# Side-chain substitutions in a minibinder for a Psychrobacter DUF3168 protein

The target was a DUF3168 domain-containing protein from Psychrobacter, possibly a single domain of it. Nothing here was measured: every structure and outcome was computed.

Target sequence: MDASKLIKSVLDPIVAGRVYPLKVPETAAAIVKGKPYIVYTPITSIDITTDDGHTGHERVPIQIDVYATTYGEANDTMKLALKQISNNIEGAAFDGRSPFPDPDLYRQTADIRIWGTIF

Starting binder: SLSKKDKLMEKLLMKQIENAAEMFKAMLNGEGNPEIAKYFKKKGYSIKKLAEIFGEEAFERLKEIYGKKYPKVFSKDFLERTKELMLKKLN

Predicted structure:
């Protein structure tokens, strides 16, 4: 199963579909400004790819970033995102969460692992 | 010159960019957030211009994540190939 499609489908409801791979394009950032949005990035590693010759069923590390205009909203949105993942993705693992500085927005970062394939 | 590990990482990142391009295409077609699709339609950007925008942003995001460990992967050549792949997928 494609981990990217799974994570998007699970998270779309909490931010009205504002869930994006890698980055929201800067030319469109003004449209999402003022509303929380989520960016997800599967983390590719040579060690994961080369170690086991896997048939496509492995824990895929994914970085989840929530952006919002206030600290409280970023924090609350991440809390909902992690709860949504926990409730809807069996066997999901959570490795950590922290705020991350951003010049224009409040950003929260979480690292998770879910079953699936990166591609 | 790129080591064997750098070349493998470059290959894996190009696959990740390809997958992201499919989702950017869906976004341009209004899937998930129709306001973003309306924005790009109103701006009238060509597919080539969109590929440049999305390619540069994908490159910069991946460089943020991997650039310290794999600095040689994030060359000008890799950026141009990212834009070319994005153009191919958005068409």
């Amino acid at each position: 199963m494609d981990a990217s499609k799974l994570i998007k489908s699970v998270l779309d409801p909490i931010v009205a579909g504002r869930v994006y791979p890698l980055k929201v394009p800067e030319t469109a950032a003004a449209i999402v400004k003022g509303k929380p949005y989520i960016v997800y990035t599967p983390i590719t590693s040579i060690d994961i790819t080369t170690d086991d010759g896997h048939t496509g069923h492995e824990r895929v590390p994914i970085q989840i970033d929530v952006y919002a205009t206030t600290y409280g909203e970023a924090n609350d949105t991440m809390k909902l995102a992690l709860k949504q993942i926990s409730n809807n993705i069996e066997g999901a693992a959570f490795d950590g969460r922290s705020p991350f500085p951003d010049p224009d927005l409040y950003r929260q970062t979480a690292d998770i692992r879910i079953w699936g394939t990166i591609f | 010159s790129l080591s064997k590990k750098d070349k493998l990482m470059e290959k894996l990142l190009m696959k990740q960019i390809e997958n992201a391009a499919e989702m950017f295409k869906a976004m341009l077609n209004g899937e998930g957030n129709p306001e973003i699709a309306k924005y790009f339609k109103k701006k009238g950007y060509s597919i080539k211009k969109l590929a440049e925008i999305f390619g540069e942003e994908a490159f910069e995001r991946l460089k943020e994540i991997y650039g310290k460990k794999y600095p040689k992967v994030f060359s000008k050549d890799f950026l141009e190939r990212t834009k070319e792949l994005m153009l191919k997928k958005l068409n």

The starting design, a helical minibinder of 91 residues, had no reliably modelled position on the target. It served as the first template, meaning the best design so far, from which each mutant was made and against which it was judged.

## Binder helices 2 and 3

Binder arginine 61, in helix 3, was changed to tyrosine. With the template unplaced, it had no assignable partner. The mutant ranked lower. It too lacked a dependable placement, so contacts offered no explanation.

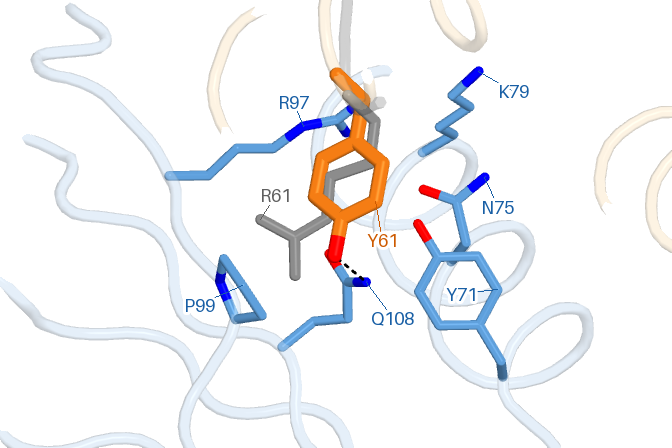
Arginine 61 to tyrosine near target Tyr71, Arg97 and Gln108, with the old binder laid onto the new pose (old side chain gray, new orange, target residues blue). Throughout, dashed lines are the polar contacts of just the one model drawn; the text follows the consensus of the predictions, so the two can differ.

The same arginine was next changed to phenylalanine. This was computed to be unfavorable, and the binder remained unplaced. Neither aromatic ring matched arginine, perhaps because the site called for its charge or hydrogen bonds.

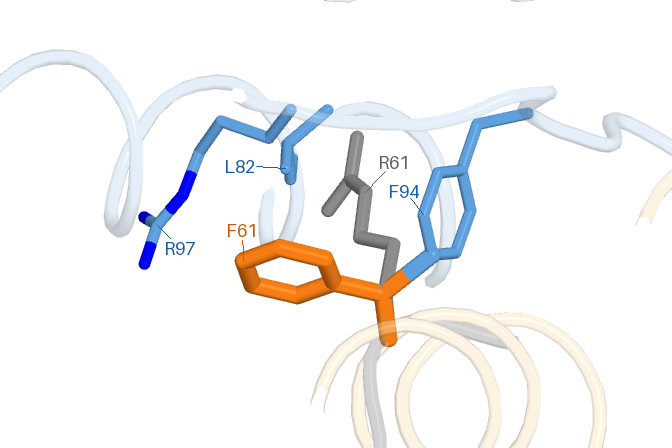
Arginine 61 to phenylalanine near target Leu82, Phe94 and Arg97, with the old binder laid onto the new pose.

Binder lysine 38 to glutamate, in helix 2, was paired with tyrosine 66 to histidine, in helix 3. Neither old residue had defined contacts. The mutant ranked higher and became the template. The binder now had a credible placement, with His66 against target Ile43 and Thr44, while Glu38 made no lasting contact. The smaller ring may have fitted that loop better, but the two effects could not be separated.

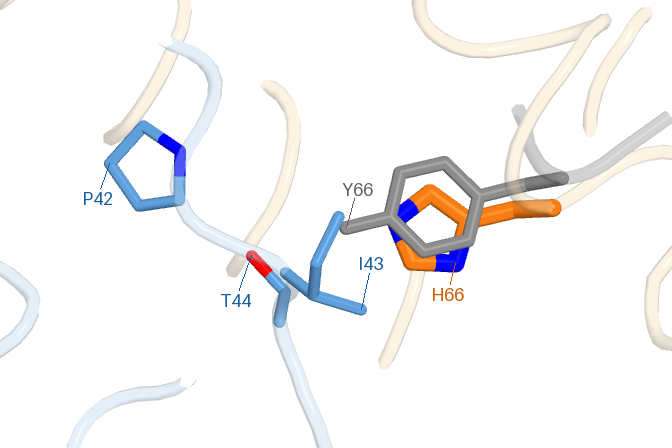
Tyrosine 66 to histidine, with target Pro42, Ile43 and Thr44.

## Helix 1 and neighboring positions

Binder leucine 12, which lay in helix 1 against target Thr44 and Phe119, became tyrosine. A far weaker binder was predicted. The docking turned uncertain, suggesting that a large ring with a polar tip did not fit where leucine had.

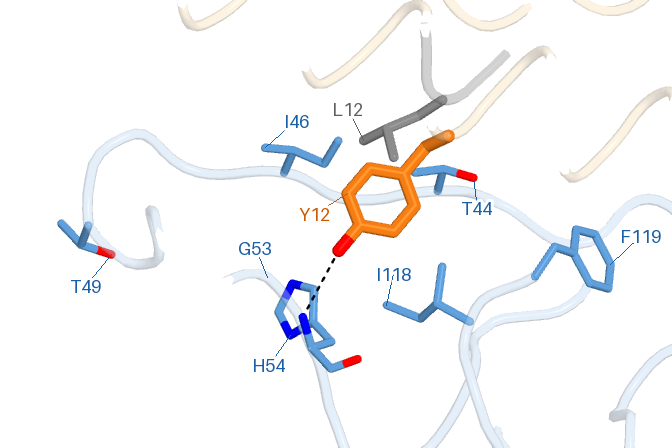
Leucine 12 to tyrosine, with target Thr44, Ile46 and Phe119.

Binder methionine 27 to leucine came with alanine 58 to glutamate. The methionine had rested on target Tyr20, and the alanine, in helix 3, had grazed target Leu22. The pair ranked far lower. No clear binding mode remained; branching beside the target's ring or charge beside its leucine could have been responsible.

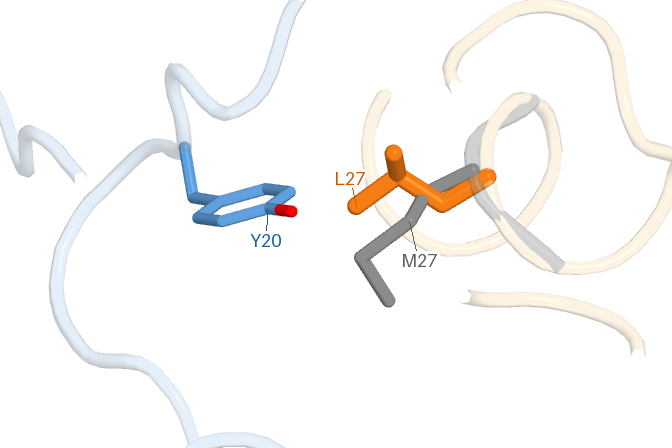
Methionine 27 to leucine, overlaid on the earlier pose with target Tyr20.

In helix 1, binder methionine 23 became aspartate and phenylalanine 24 became methionine. Both had touched target Pro21, and Met23 also reached target Lys8. The combination was computed to be strongly unfavorable, and the placement became unreliable. Aspartate is short and suits helices poorly, while methionine lacks a flat face to offer proline, so either may have contributed.

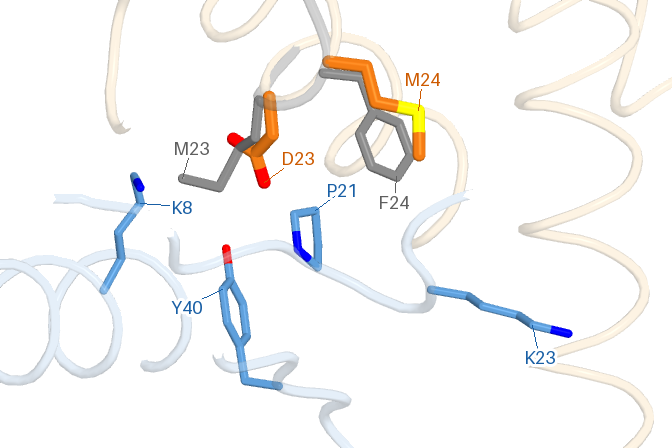
Methionine 23 to aspartate and phenylalanine 24 to methionine, overlaid on the earlier pose with target Lys8, Pro21, Lys23 and Tyr40.

Binder leucine 8 to valine was combined with tyrosine 70 to isoleucine. The old residues, from helix 1 and a loop respectively, both met target Ile46. This mutant ranked far below the template and could not be placed with confidence. Two shorter side chains plausibly left the target's isoleucine poorly covered.

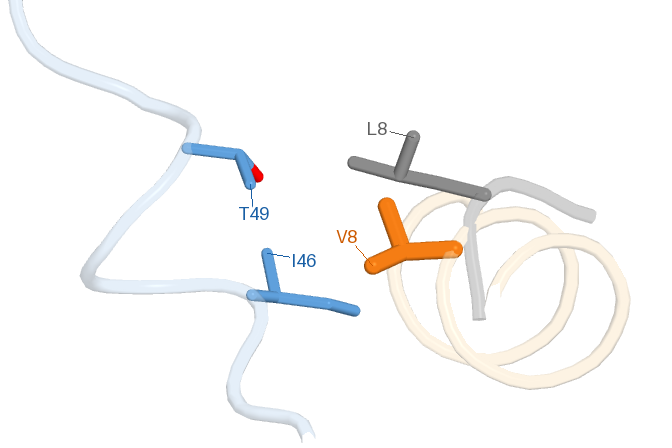
Leucine 8 to valine, overlaid on the earlier pose with target Ile46 and Thr49.

Binder leucine 13, another helix 1 neighbor of target Thr44, was changed to phenylalanine. The result was expected to be a weaker binder. Its position was unresolved, possibly because the space around the threonine was too tight for a rigid ring.

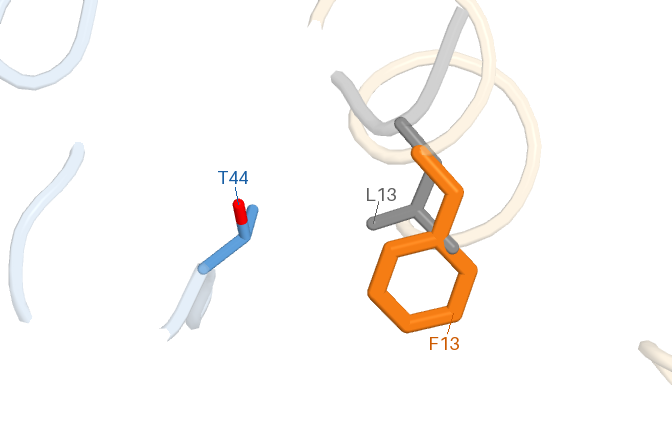
Leucine 13 to phenylalanine, with target Thr44.

## Around the target's Ile43 to Ile46 loop and Thr27 helix

Binder histidine 66, in contact with target Ile43 and Thr44, was changed to leucine. The substitution was computed to be unfavorable, and the docking lost its definition. Considered alongside the earlier tyrosine, this suggested a preference for a compact, polar ring.

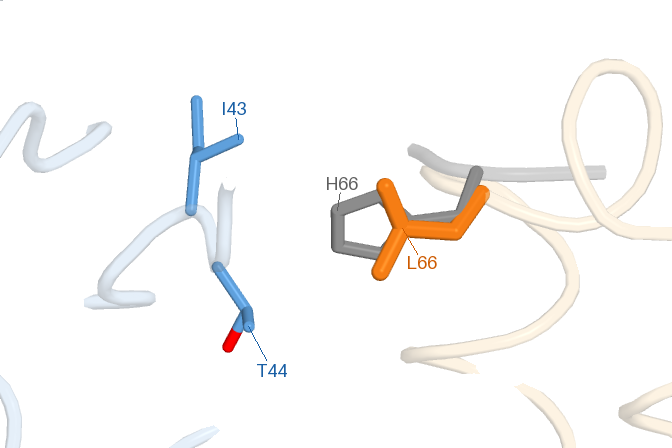
Histidine 66 to leucine, with target Ile43 and Thr44.

Binder tyrosine 39 to isoleucine accompanied tyrosine 70 to phenylalanine. Tyr39, in helix 2, had touched target Thr27 and Ile31, and Tyr70 had touched target Ile46. The mutant ranked lower. Phe70 kept its contact, whereas Ile39 reached only target Ile31. Losing the Thr27 contact was a plausible cause, though the missing hydroxyl at position 70 could also have mattered.

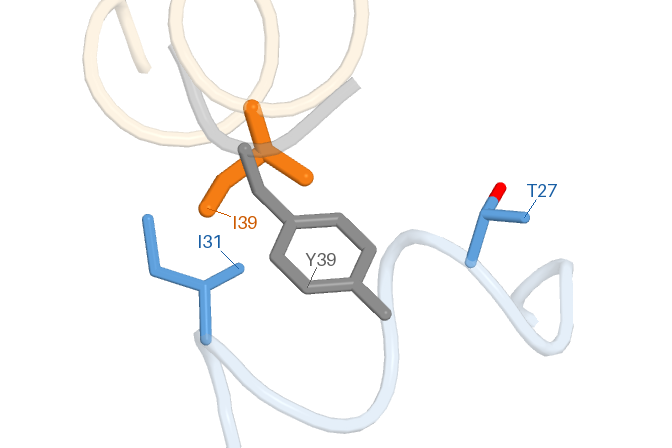
Tyrosine 39 to isoleucine, with target Thr27 and Ile31.

Binder tyrosine 70 to isoleucine was then tested alone, altering the ring that met target Ile46. It ranked below the template and left the placement uncertain. Since the phenylalanine mutant had kept this contact, an aromatic ring seemed to help. The larger drop in the earlier pair suggested that Val8 had added a cost of its own.

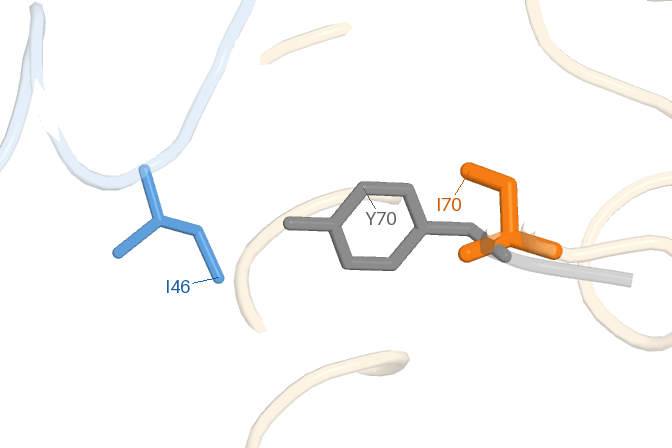
Tyrosine 70 to isoleucine, with target Ile46.

## Charged and polar positions across the interface

Binder lysine 5 to isoleucine was joined with leucine 62 to lysine. Lys5, in helix 1, had lain along target Ile46, and Leu62, in helix 3, against target Leu22. Predicted binding was much weaker, with no trustworthy docking. Putting a charge into a hydrophobic contact was a likely cost, although Ile5 could not be excluded.

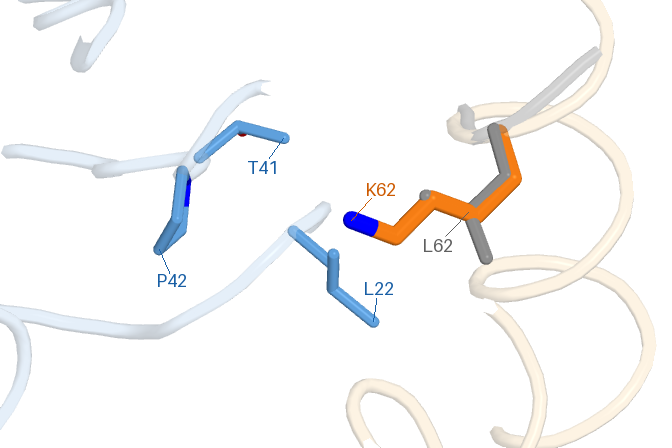
Leucine 62 to lysine, overlaid on the earlier pose with target Leu22, Thr41 and Pro42.

Binder glutamate 64, in helix 3, formed a salt bridge with target Arg107 and was changed to arginine. The mutant ranked far lower. Its placement was no longer dependable, consistent with an attraction having turned into repulsion.

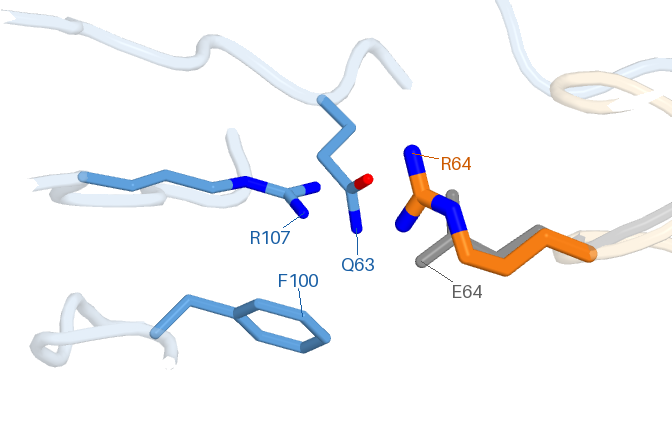
Glutamate 64 to arginine, overlaid on the earlier pose with target Gln63, Phe100 and Arg107.

Binder asparagine 19 to valine came with glutamate 35 to tyrosine. Asn19, in helix 1, had brushed target Ile118 and Phe119, while Glu35, in helix 2, had paired with target Lys35. Together they were computed to be highly unfavorable, and the binding mode became unclear. Removing the salt bridge may have mattered more, but neither substitution was tested alone.

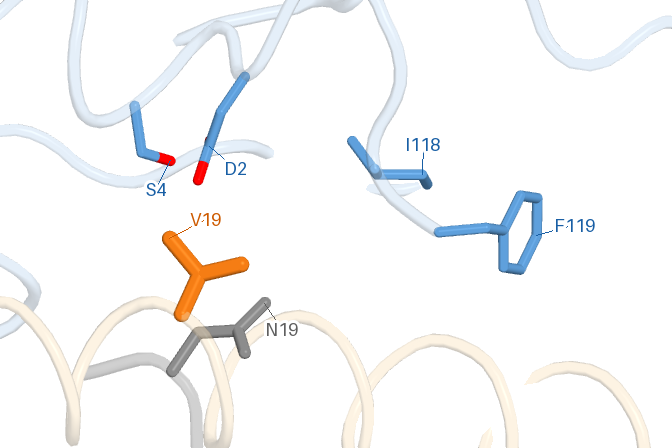
Asparagine 19 to valine, with target Asp2, Ser4, Ile118 and Phe119.

## Around the target's Pro21 to Pro25 stretch

Binder methionine 23, which touched target Lys8 and Pro21, was changed to glutamate. This mutant was expected to be a stronger binder and became the template. Glu23 kept the Pro21 contact but lost that with target Lys8. No salt bridge appeared, so any benefit from the nearby lysine was probably longer-range attraction. The earlier aspartate had carried the same charge, but was shorter and came with a second substitution.

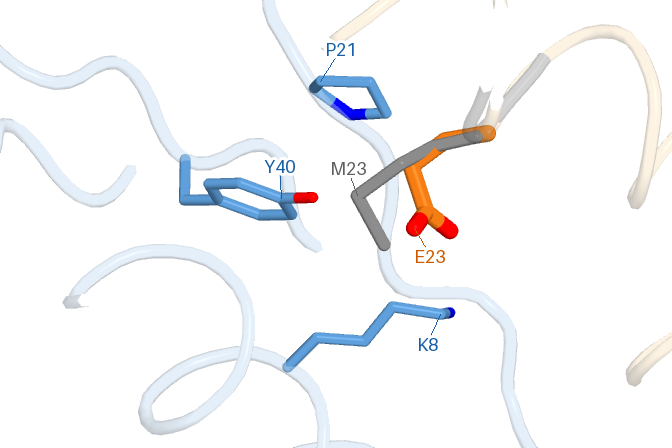
Methionine 23 to glutamate, with target Lys8, Pro21 and Tyr40.

Binder glutamate 57 to leucine, in helix 3, was combined with threonine 82 to isoleucine, in helix 4. Glu57 had touched target Pro25 and Lys23, forming a salt bridge with the latter; Thr82 had no regular partner. The mutant ranked higher, and both substitutions were carried forward. Leu57 lay against target Lys23, Val24 and Pro25, and binder Glu60 took over the salt bridge. Binder Phe40 gained contact with target Pro25 as binder Ile53 lost it, and binder Gln16 left target Leu22. Better nonpolar contact plausibly helped, though Ile82, still off the interface, might have acted through the fold.

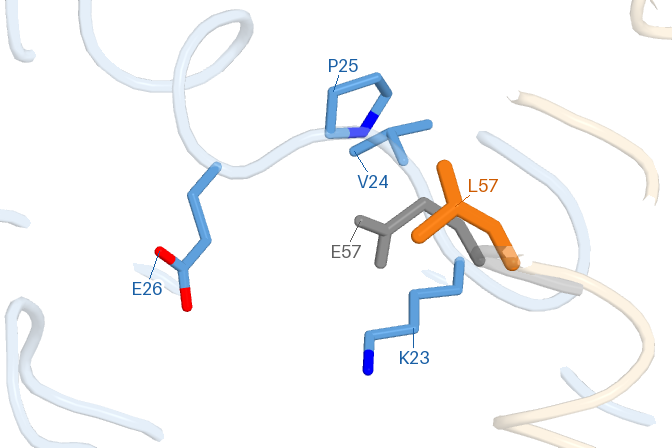
Glutamate 57 to leucine, with target Lys23, Val24, Pro25 and Glu26.

Binder alanine 58 to valine was paired with glutamate 60 to lysine. The alanine had only skimmed target Leu22, and the glutamate had paired with target Lys23. This mutant ranked far lower and had no settled position. Lysine facing lysine was a likely penalty, and valine may have crowded the helix.

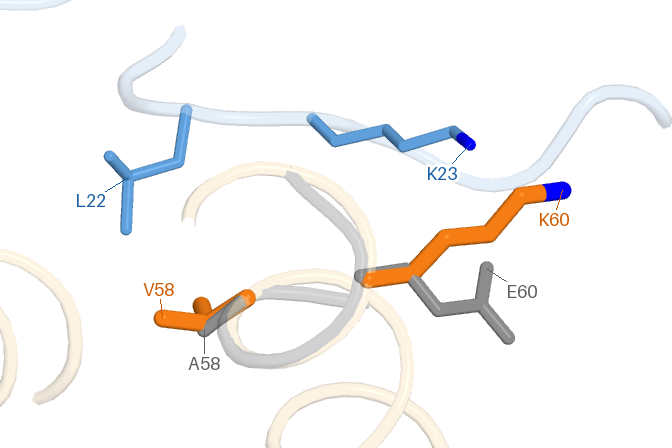
Alanine 58 to valine and glutamate 60 to lysine, overlaid on the earlier pose with target Leu22 and Lys23.

Binder leucine 50, a helix 3 residue without persistent target contacts, became isoleucine. The substitution was computed to be favorable and entered the template. Ile50 also stayed off the target, so the effect was presumably indirect. Binder Gln16 regained target Leu22, binder Phe24 reached target Val24, and binder Glu35 gained a salt bridge with target Arg18. Binder Ile36 and Phe54 lost target Ile31 and Pro25, respectively.

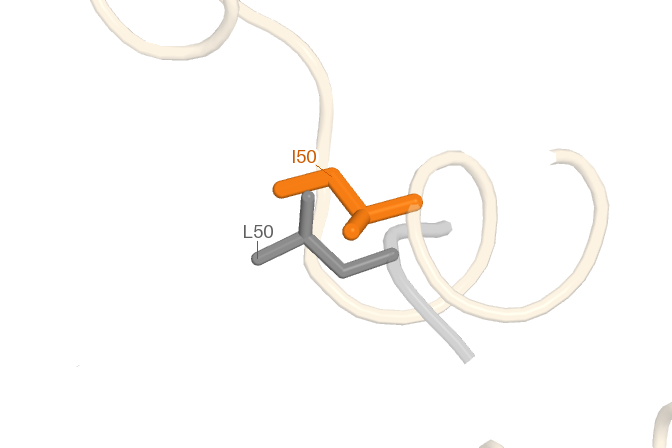
Leucine 50 to isoleucine, with no target residue close enough to draw.

Binder glutamate 23, resting against target Pro21, was changed to lysine. A much weaker binder was predicted, and the docking became uncertain. With glutamate above methionine and lysine far below glutamate, repulsion from target Lys8 was a reasonable inference.

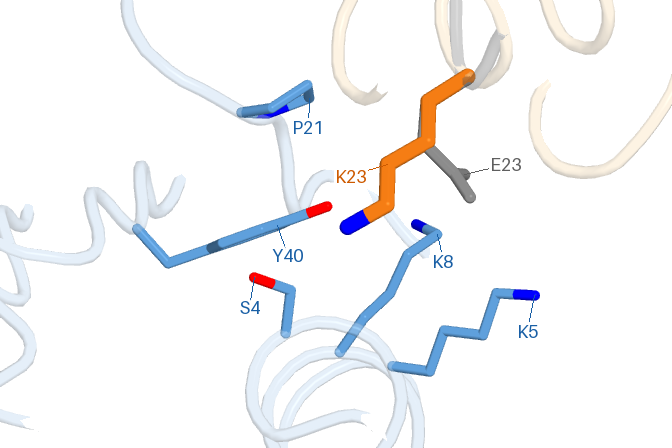
Glutamate 23 to lysine, overlaid on the earlier pose with target Lys5, Lys8, Pro21 and Tyr40.

## The overall design and the target's preferences

The best design carried Glu23, Glu38, Ile50, Leu57, His66 and Ile82. It ranked far higher than the start, and its interface was modelled with confidence.

Final binder: SLSKKDKLMEKLLMKQIENAAEEFKAMLNGEGNPEIAEYFKKKGYSIKKIAEIFGELAFERLKEIHGKKYPKVFSKDFLERIKELMLKKLN

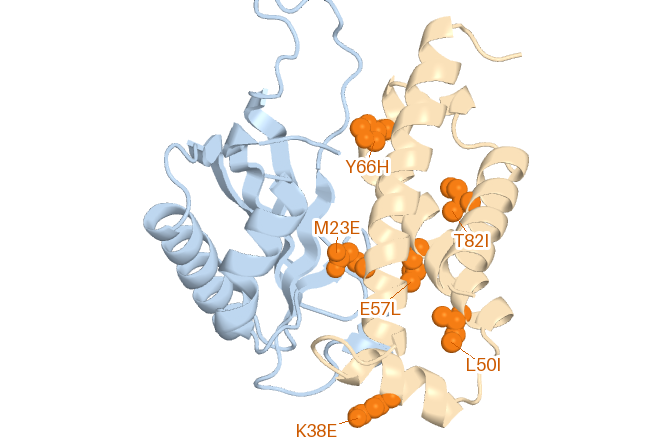
The final complex, with the target pale blue, the binder pale orange and side chains that differ from the start as orange spheres.

The predictions favored close, largely nonpolar coverage of two target stretches. Around target Ile43 to Ile46, binder Leu8, Leu12 and Leu13 supplied medium-sized aliphatic chains, His66 a compact polar ring and Tyr70 an aromatic one. Along target Tyr20 to Pro25, binder Phe24, Met27, Ile36, Leu57 and Leu62 provided hydrophobic surface, although support for these positions came only from modelled contacts and paired substitutions.

Polar contacts completed the modelled interface. Binder Gln16 hydrogen-bonded to target Thr44 and the Pro42 backbone, and binder Tyr39 to target Thr27. Binder Arg61 hydrogen-bonded to target Thr41 and Gln63 and paired with target Asp65, despite lying near target Arg107. Glutamate was favored at binder position 23, at 35 for target Arg18 and Lys35, at 60 for target Lys23, and at 64 for target Arg107.

The predictions argued against aromatic rings at binder positions 12, 13 and 61, aliphatic replacements at 66 and 70, and positive charge at 23 and 64. Less certainly, they also disfavored lysine at 60 or 62 and anything larger than alanine at 58.